Tuning a minibinder against an Enterococcus esterase domain

How can a small helical protein hold on to a surface where greasy and polar side chains lie side by side? That is the problem posed by this site on an SGNH hydrolase-type esterase domain-containing protein from Enterococcus. The target's N-terminal helix offers the nonpolar P3, I6 and L7 alongside T4, Q10, K11 and Q14, with W47 and the acidic D65 nearby. A binder has to cover the hydrocarbon without stranding the charges.

The target sequence: MDPTTILRYQKENQQKERAQIVFTGSSLMEQFPVEDWTNGTVLNRGWSGATSDAFLSVIDTLIFDLMPKQIVLNIGSNDFNQADYQLDHLLANYQQILNQIKQKLPESQVTFLAFYPVCESKMHDLAQTQPWLTDIIPYRTNAKIAEANVAIKSLMKQYDYQTIDVNFLLSDEKGHLKREWTSDGIHLYEKAYRILWEELKKTFHP

The starting binder, 81 residues long: MKKFEKEILKVADEAFKELGVKVDLLKVVDEKDQKKVEKIAKVLNPKELNIIKLFAEHYLKKNGGKFDKKEFFKYLDEAFK

In silico complex, binder last:
Amino acid sequence: MDPTTILRYQKENQQKERAQIVFTGSSLMEQFPVEDWTNGTVLNRGWSGATSDAFLSVIDTLIFDLMPKQIVLNIGSNDFNQADYQLDHLLANYQQILNQIKQKLPESQVTFLAFYPVCESKMHDLAQTQPWLTDIIPYRTNAKIAEANVAIKSLMKQYDYQTIDVNFLLSDEKGHLKREWTSDGIHLYEKAYRILWEELKKTFHP
Amino acid sequence: MKKFEKEILKVADEAFKELGVKVDLLKVVDEKDQKKVEKIAKVLNPKELNIIKLFAEHYLKKNGGKFDKKEFFKYLDEAFK
Repeated sequence: MDPTTILRYQKENQQKERAQIVFTGSSLMEQFPVEDWTNGTVLNRGWSGATSDAFLSVIDTLIFDLMPKQIVLNIGSNDFNQADYQLDHLLANYQQILNQIKQKLPESQVTFLAFYPVCESKMHDLAQTQPWLTDIIPYRTNAKIAEANVAIKSLMKQYDYQTIDVNFLLSDEKGHLKREWTSDGIHLYEKAYRILWEELKKTFHP
Repeated sequence: MKKFEKEILKVADEAFKELGVKVDLLKVVDEKDQKKVEKIAKVLNPKELNIIKLFAEHYLKKNGGKFDKKEFFKYLDEAFK
């Protein structure tokens, strides 16, 4: 996690313009080129490498300083990579995030963007030349991701918030991320983000 | 040093302590370090003081748990340019 990203966001937020829509989370959100594709109507507040704990530590910078009307949330991918990962801890952090939004921005819409699956075969194939993949392969699994998606969808319903699941656009018949959409089995090529954006913009009307 | 500048140093000390490194920055800063802290204090929002914790943690982890006063303040100065 690079703290210079947070410092940059803090400087940008000082311009005092309110955001209509904020996409926030970790690298999979930071790499989503929504600002370029919406001429700044949708702001990006992704923080690459962030866990849900790290997200909470800077939530004012990522959400509240911008006073957004709509929040698209996808945080937890780096939590899966941890050997001591617990779903209950991730859910507790989501409850904290959603409780703070209800308190501070009661009129805002919140949408959980379901976690993308991974391409486990591509991760395995590349691990010999990319050692960081070796460290996470035992932990970042499609089974764990699917379990978290179900649990967080249920939590979003309890808060009367929304969920969007666009994984049908990127998945094979087994529910794995297709190799053609990913560089390393986890992160998406821009062409994949374009397909996702064409579907997502139907909801957000930027 | 002004109160807010001392708070910046205290937050960094606390971050180092959490990672097992004991430092009292207020006792070891020199005139060059103080000028860098003063510049940071002029641009840093007091409500966002925890960013100093993030930089201190990142610095120490990147340097294998080794603290060097000159390199730390150089790192902060570069970050807040």

All structures here are computed, and every effect on binding is judged from those models, with nothing measured. Each mutant is built on and compared with the template, meaning the best design so far.

We begin with E48D. The binder's E48 sits in a loop, resting against the target's Q10 and close to the like charge of its D65. The replacement is predicted to boost binding, and the mutant becomes the template. D48 has the same neighbors, so the contacts do not explain the gain, though a shorter side chain may hold its charge more comfortably.

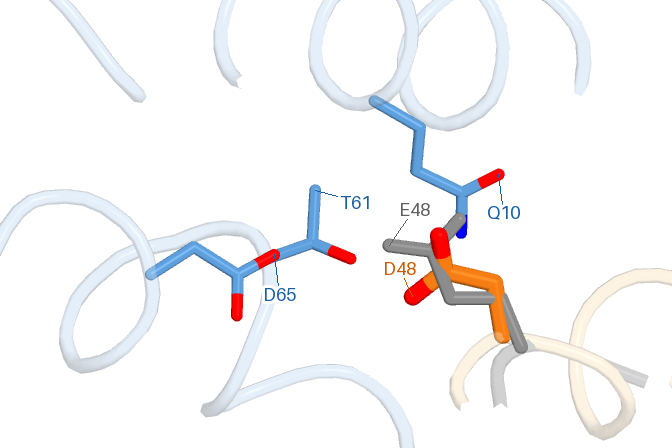
E48D beside the target's Q10, T61 and D65, with the old side chain gray, the new one orange and target residues blue. The close-ups each come from a single predicted structure, whose polar contacts are dashed; the text counts only contacts that most of the models share.

F55Y adds a hydroxyl to a ring in the binder's third helix that lies across the target's P3, T4 and L7. Predicted affinity falls sharply. The model finds no convincing placement for this binder, perhaps because the largely nonpolar patch has neither room nor a partner for the hydroxyl.

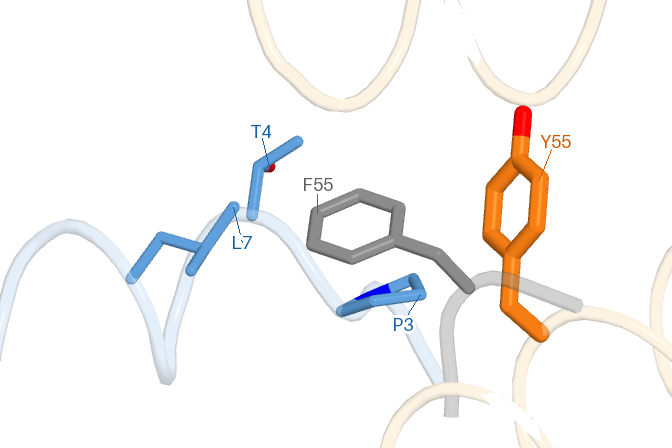
F55Y with the target's P3, T4 and L7.

In the fourth helix, F80E puts an acid in place of a ring that leans on the target's L7. Computed binding goes down steeply. E80 makes a backbone hydrogen bond with the target's K11, while the binder's I40 and V43 move onto L7, and V43 also meets K11. However, the binder's K47 loses its salt bridge to the target's D65, and D48 leaves Q10. Those losses in the loop may outweigh the gains.

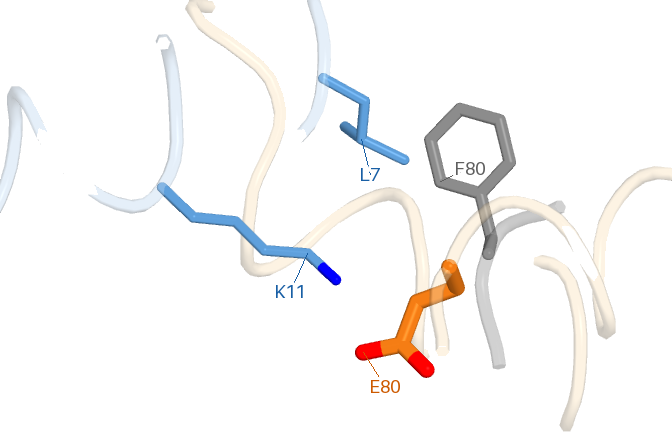
F80E with the target's L7 and K11.

L54F enlarges a third-helix leucine that contacts the target's W47. This mutant is expected to be a weaker binder. Yet the ring reaches the target's M1, P3, A54 and S57 as well as W47, and the binder's D48 gains a hydrogen bond to Q10. Touching more residues need not mean fitting better, and leucine's shape may simply suit this spot.

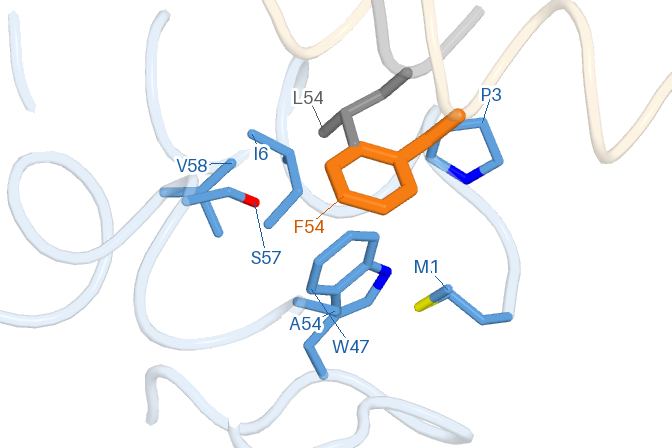
L54F amid the target's M1, P3, I6, W47, A54, S57 and V58.

V43K, I51L and F55S come together. V43 has no lasting contact in the template, I51 rests on the target's I6, and F55 covers its P3, T4 and L7. The combination is predicted to be very harmful, and the template stands. No reliable complex emerges. Losing the F55 ring is a plausible cause, but its effect cannot be separated from the others.

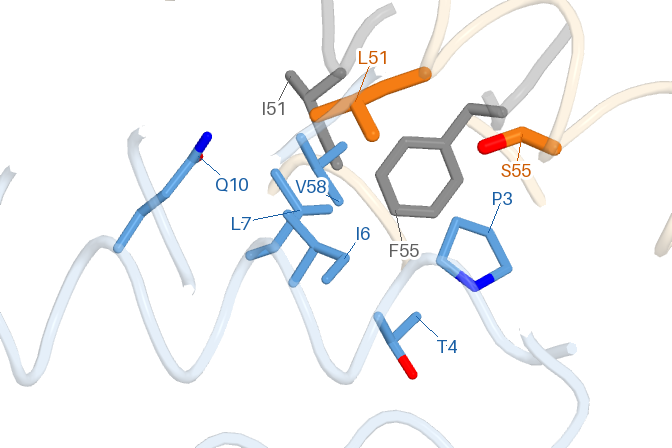
I51L and F55S with the target's P3, T4, I6, L7, Q10 and V58.

F80L trades the ring on the target's L7 for a smaller nonpolar group. It is predicted to diminish binding greatly. L80 still meets L7, but the binder shifts, bringing its K42, V43 and N45 to the target's Q14, K11 and Q10, respectively. As with F80E, the K47 salt bridge and the packing of D48 disappear, suggesting that in this template the ring helps keep the loop in position.

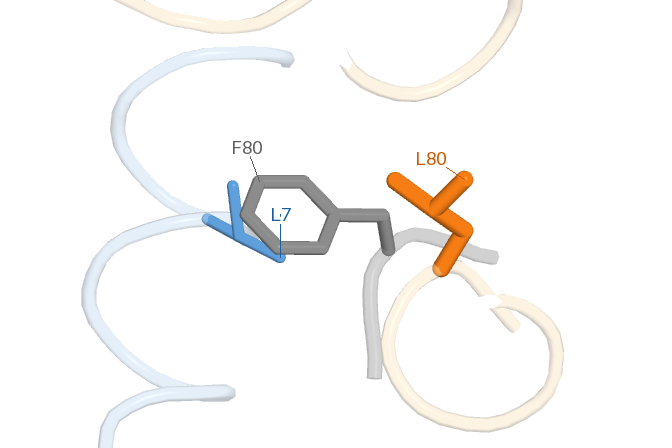
F80L and the target's L7, with the old binder laid onto the new pose.

The next mutant combines N45F, F55N and F80Q. The loop residue N45 only grazes the target's Q14, while the two phenylalanines share its L7, with F55 also on P3 and T4. Computed binding drops a long way. The binder has no dependable position, possibly because polar amides cover that patch poorly, although the new ring at 45 could also contribute.

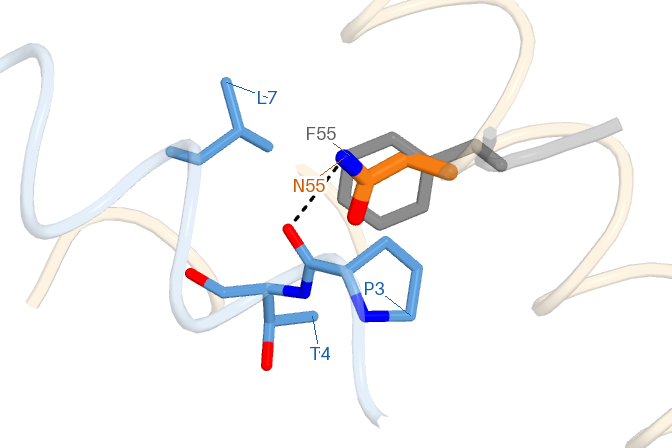
F55N with the target's P3, T4 and L7.

F55M offers the target's P3, T4 and L7 a flexible nonpolar chain in place of the ring. A much weaker binder is expected. M55 keeps P3 and L7 but not T4, while the binder's I51 picks up P3 and its K81 makes a backbone hydrogen bond with K11. Greasiness alone seems insufficient here, and phenylalanine's flat, rigid shape probably matters.

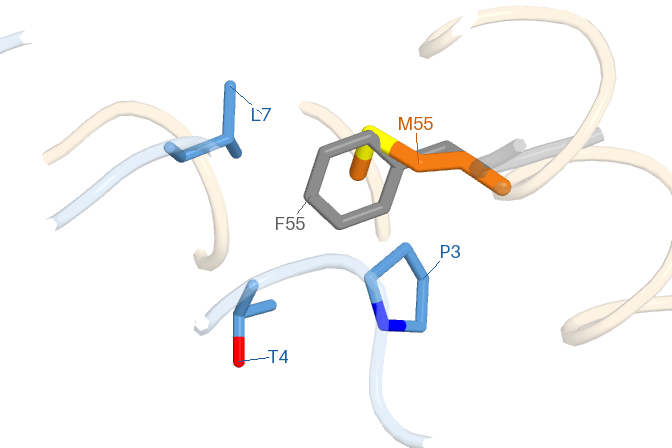
F55M with the target's P3, T4 and L7.

L26G, L44I and I52M alter two loop positions and one in the third helix, none in steady contact with the target. Predicted affinity rises, and all three enter the template. The new residues make no steady contact either. They may act through the binder's own packing or loop shape, but the interface offers no explanation and none can be credited alone.

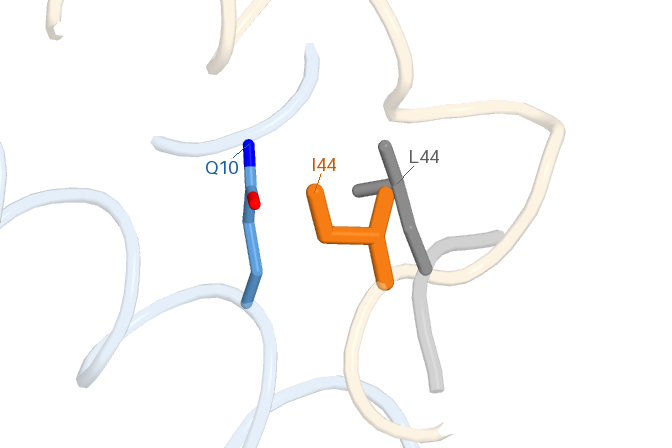
L44I near the target's Q10.

L54I moves the branch point of the side chain that lies on the target's W47. Computed binding goes down markedly. I54 touches both P3 and W47 on the target, and the binder's D48 now sits near another acid, the target's D60. That repulsion may contribute, as may the awkward fit of a side chain branched close to the helix backbone.

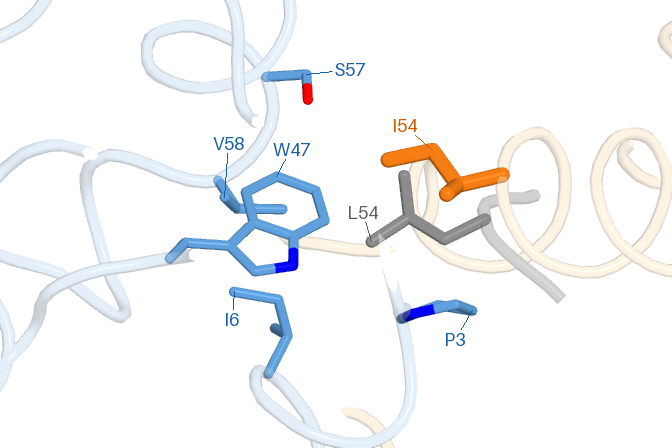
L54I with the target's P3, I6, W47, S57 and V58.

N45A is paired with F80E, removing an amide that skims the target's Q14 and the ring on its L7. The pair is predicted to be helpful and is carried forward. A45 still brushes Q14, and E80 lightly touches L7 and K11. The binder's V43 gains the target's K11, while F55 loses T4. This time the K47 salt bridge and the packing of D48 survive. F80E alone fared badly on an earlier template, so its effect appears to depend on context, whether that is A45 or the three replacements adopted in between.

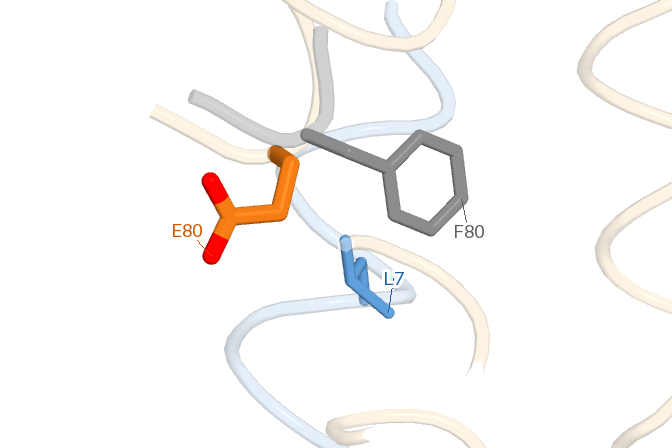
F80E beside the target's L7.

Next come D48N, L54Q and A79K. In the template, D48 lies against the target's Q10 near D65, L54 now spans its P3, I6 and W47, and A79 is in glancing contact with T4 and L7. Predicted affinity falls heavily. The model cannot place this mutant with confidence. A polar glutamine among nonpolar neighbors is a likely liability, though the other replacements may share the blame.

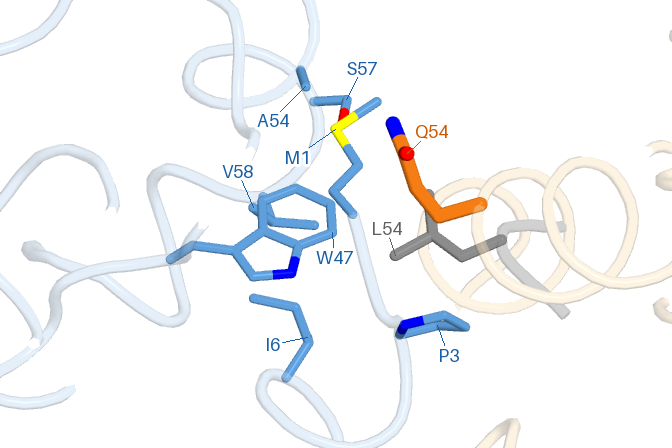
L54Q laid onto the earlier design's pose, with the target's M1, P3, I6, W47, A54, S57 and V58.

D13S joins two reversions, I44L and E80F. D13 has no regular target partner, I44 skims the target's L7 and Q14, and E80 skims L7 and K11. The set is predicted to diminish binding. F80 settles on L7 again, F55 regains T4, L44 brushes Q10 and S13 stays unengaged. The restored packing does not explain the decline, but it suggests that a ring at 80 is no guarantee of improvement.

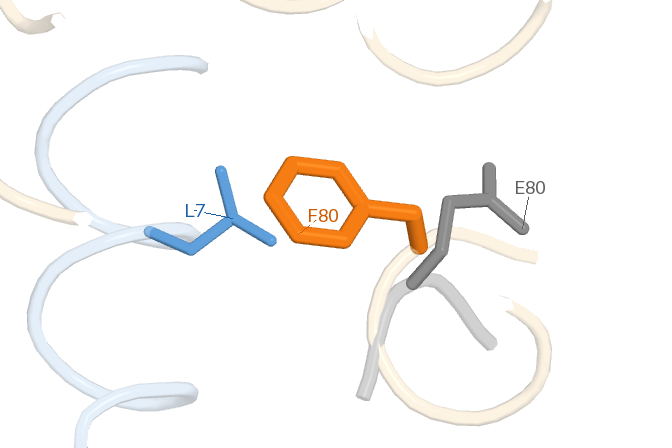
E80F beside the target's L7.

A15V and E38K change helical positions without steady target contacts, while A45N returns an amide to the residue brushing the target's Q14. This mutant is expected to be a far weaker binder. V15 and K38 remain unengaged, but N45 packs against the target's Q10 and hydrogen bonds to it and to D65. The binder's I40 reaches L7, D48 moves from Q10 to the target's V58 and T61, and K47 loses its salt bridge. With E80 present, asparagine may draw the loop into a poorer arrangement, although it is not tested alone here.

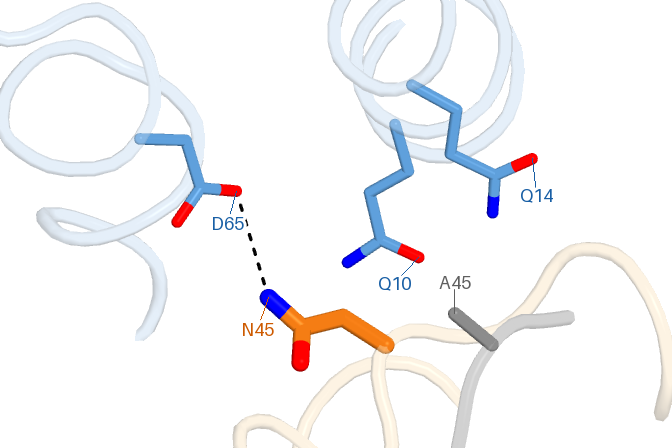
A45N with the target's Q10, Q14 and D65.

V43A, I51V and F55V each shrink a nonpolar side chain. V43 now rests on the target's L7 and K11, I51 on I6, and F55 on P3 and L7. Together they are predicted to be severely harmful. No trustworthy complex forms in the model, probably because too little hydrocarbon remains to cover the target's helix.

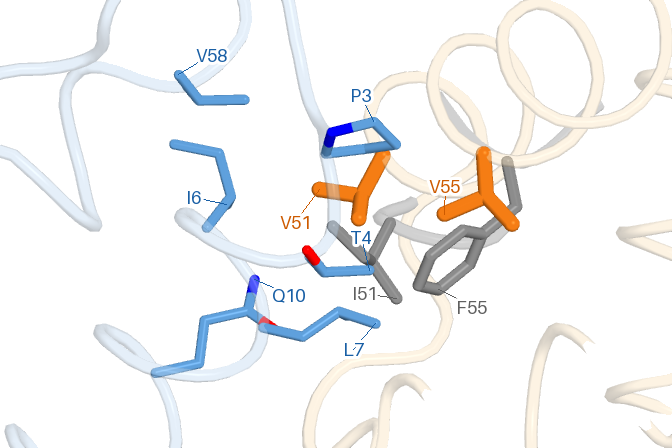
I51V and F55V with the target's P3, T4, I6, L7, Q10 and V58.

The best design is therefore the template formed when N45A and F80E were adopted, which also carries L26G, L44I, E48D and I52M. Its interface is modelled with confidence, and it is predicted to bind far better than the start.

Its sequence: MKKFEKEILKVADEAFKELGVKVDLGKVVDEKDQKKVEKIAKVIAPKDLNIMKLFAEHYLKKNGGKFDKKEFFKYLDEAEK

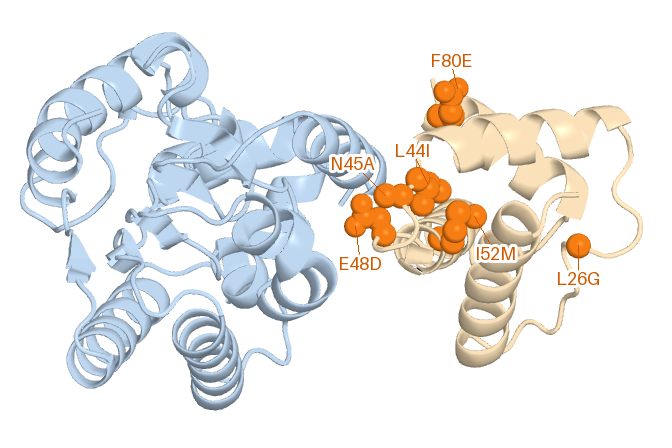
The final complex, with the target pale blue, the binder pale orange and side chains that differ from the start as orange spheres.

For this target, the predictions favor a closely fitted nonpolar face. Phenylalanine at binder position 55 covers the target's P3 and L7, and leucine at 54 meets P3, I6 and W47. Both fare better than even similar substitutes. Around them, I51 covers the target's I6, V43 its L7 and K11, and H58 its P3, though none of these is tested alone.

At the polar edge, the predictions favor a lysine at 47 paired with the target's D65, and aspartate over glutamate at 48 against Q10. Glutamate at 80 is favored only in the later setting, with alanine at 45. They argue against polar, smaller or reshaped side chains at 54 and 55, and against new contacts bought at the cost of the salt bridge and the packing of D48.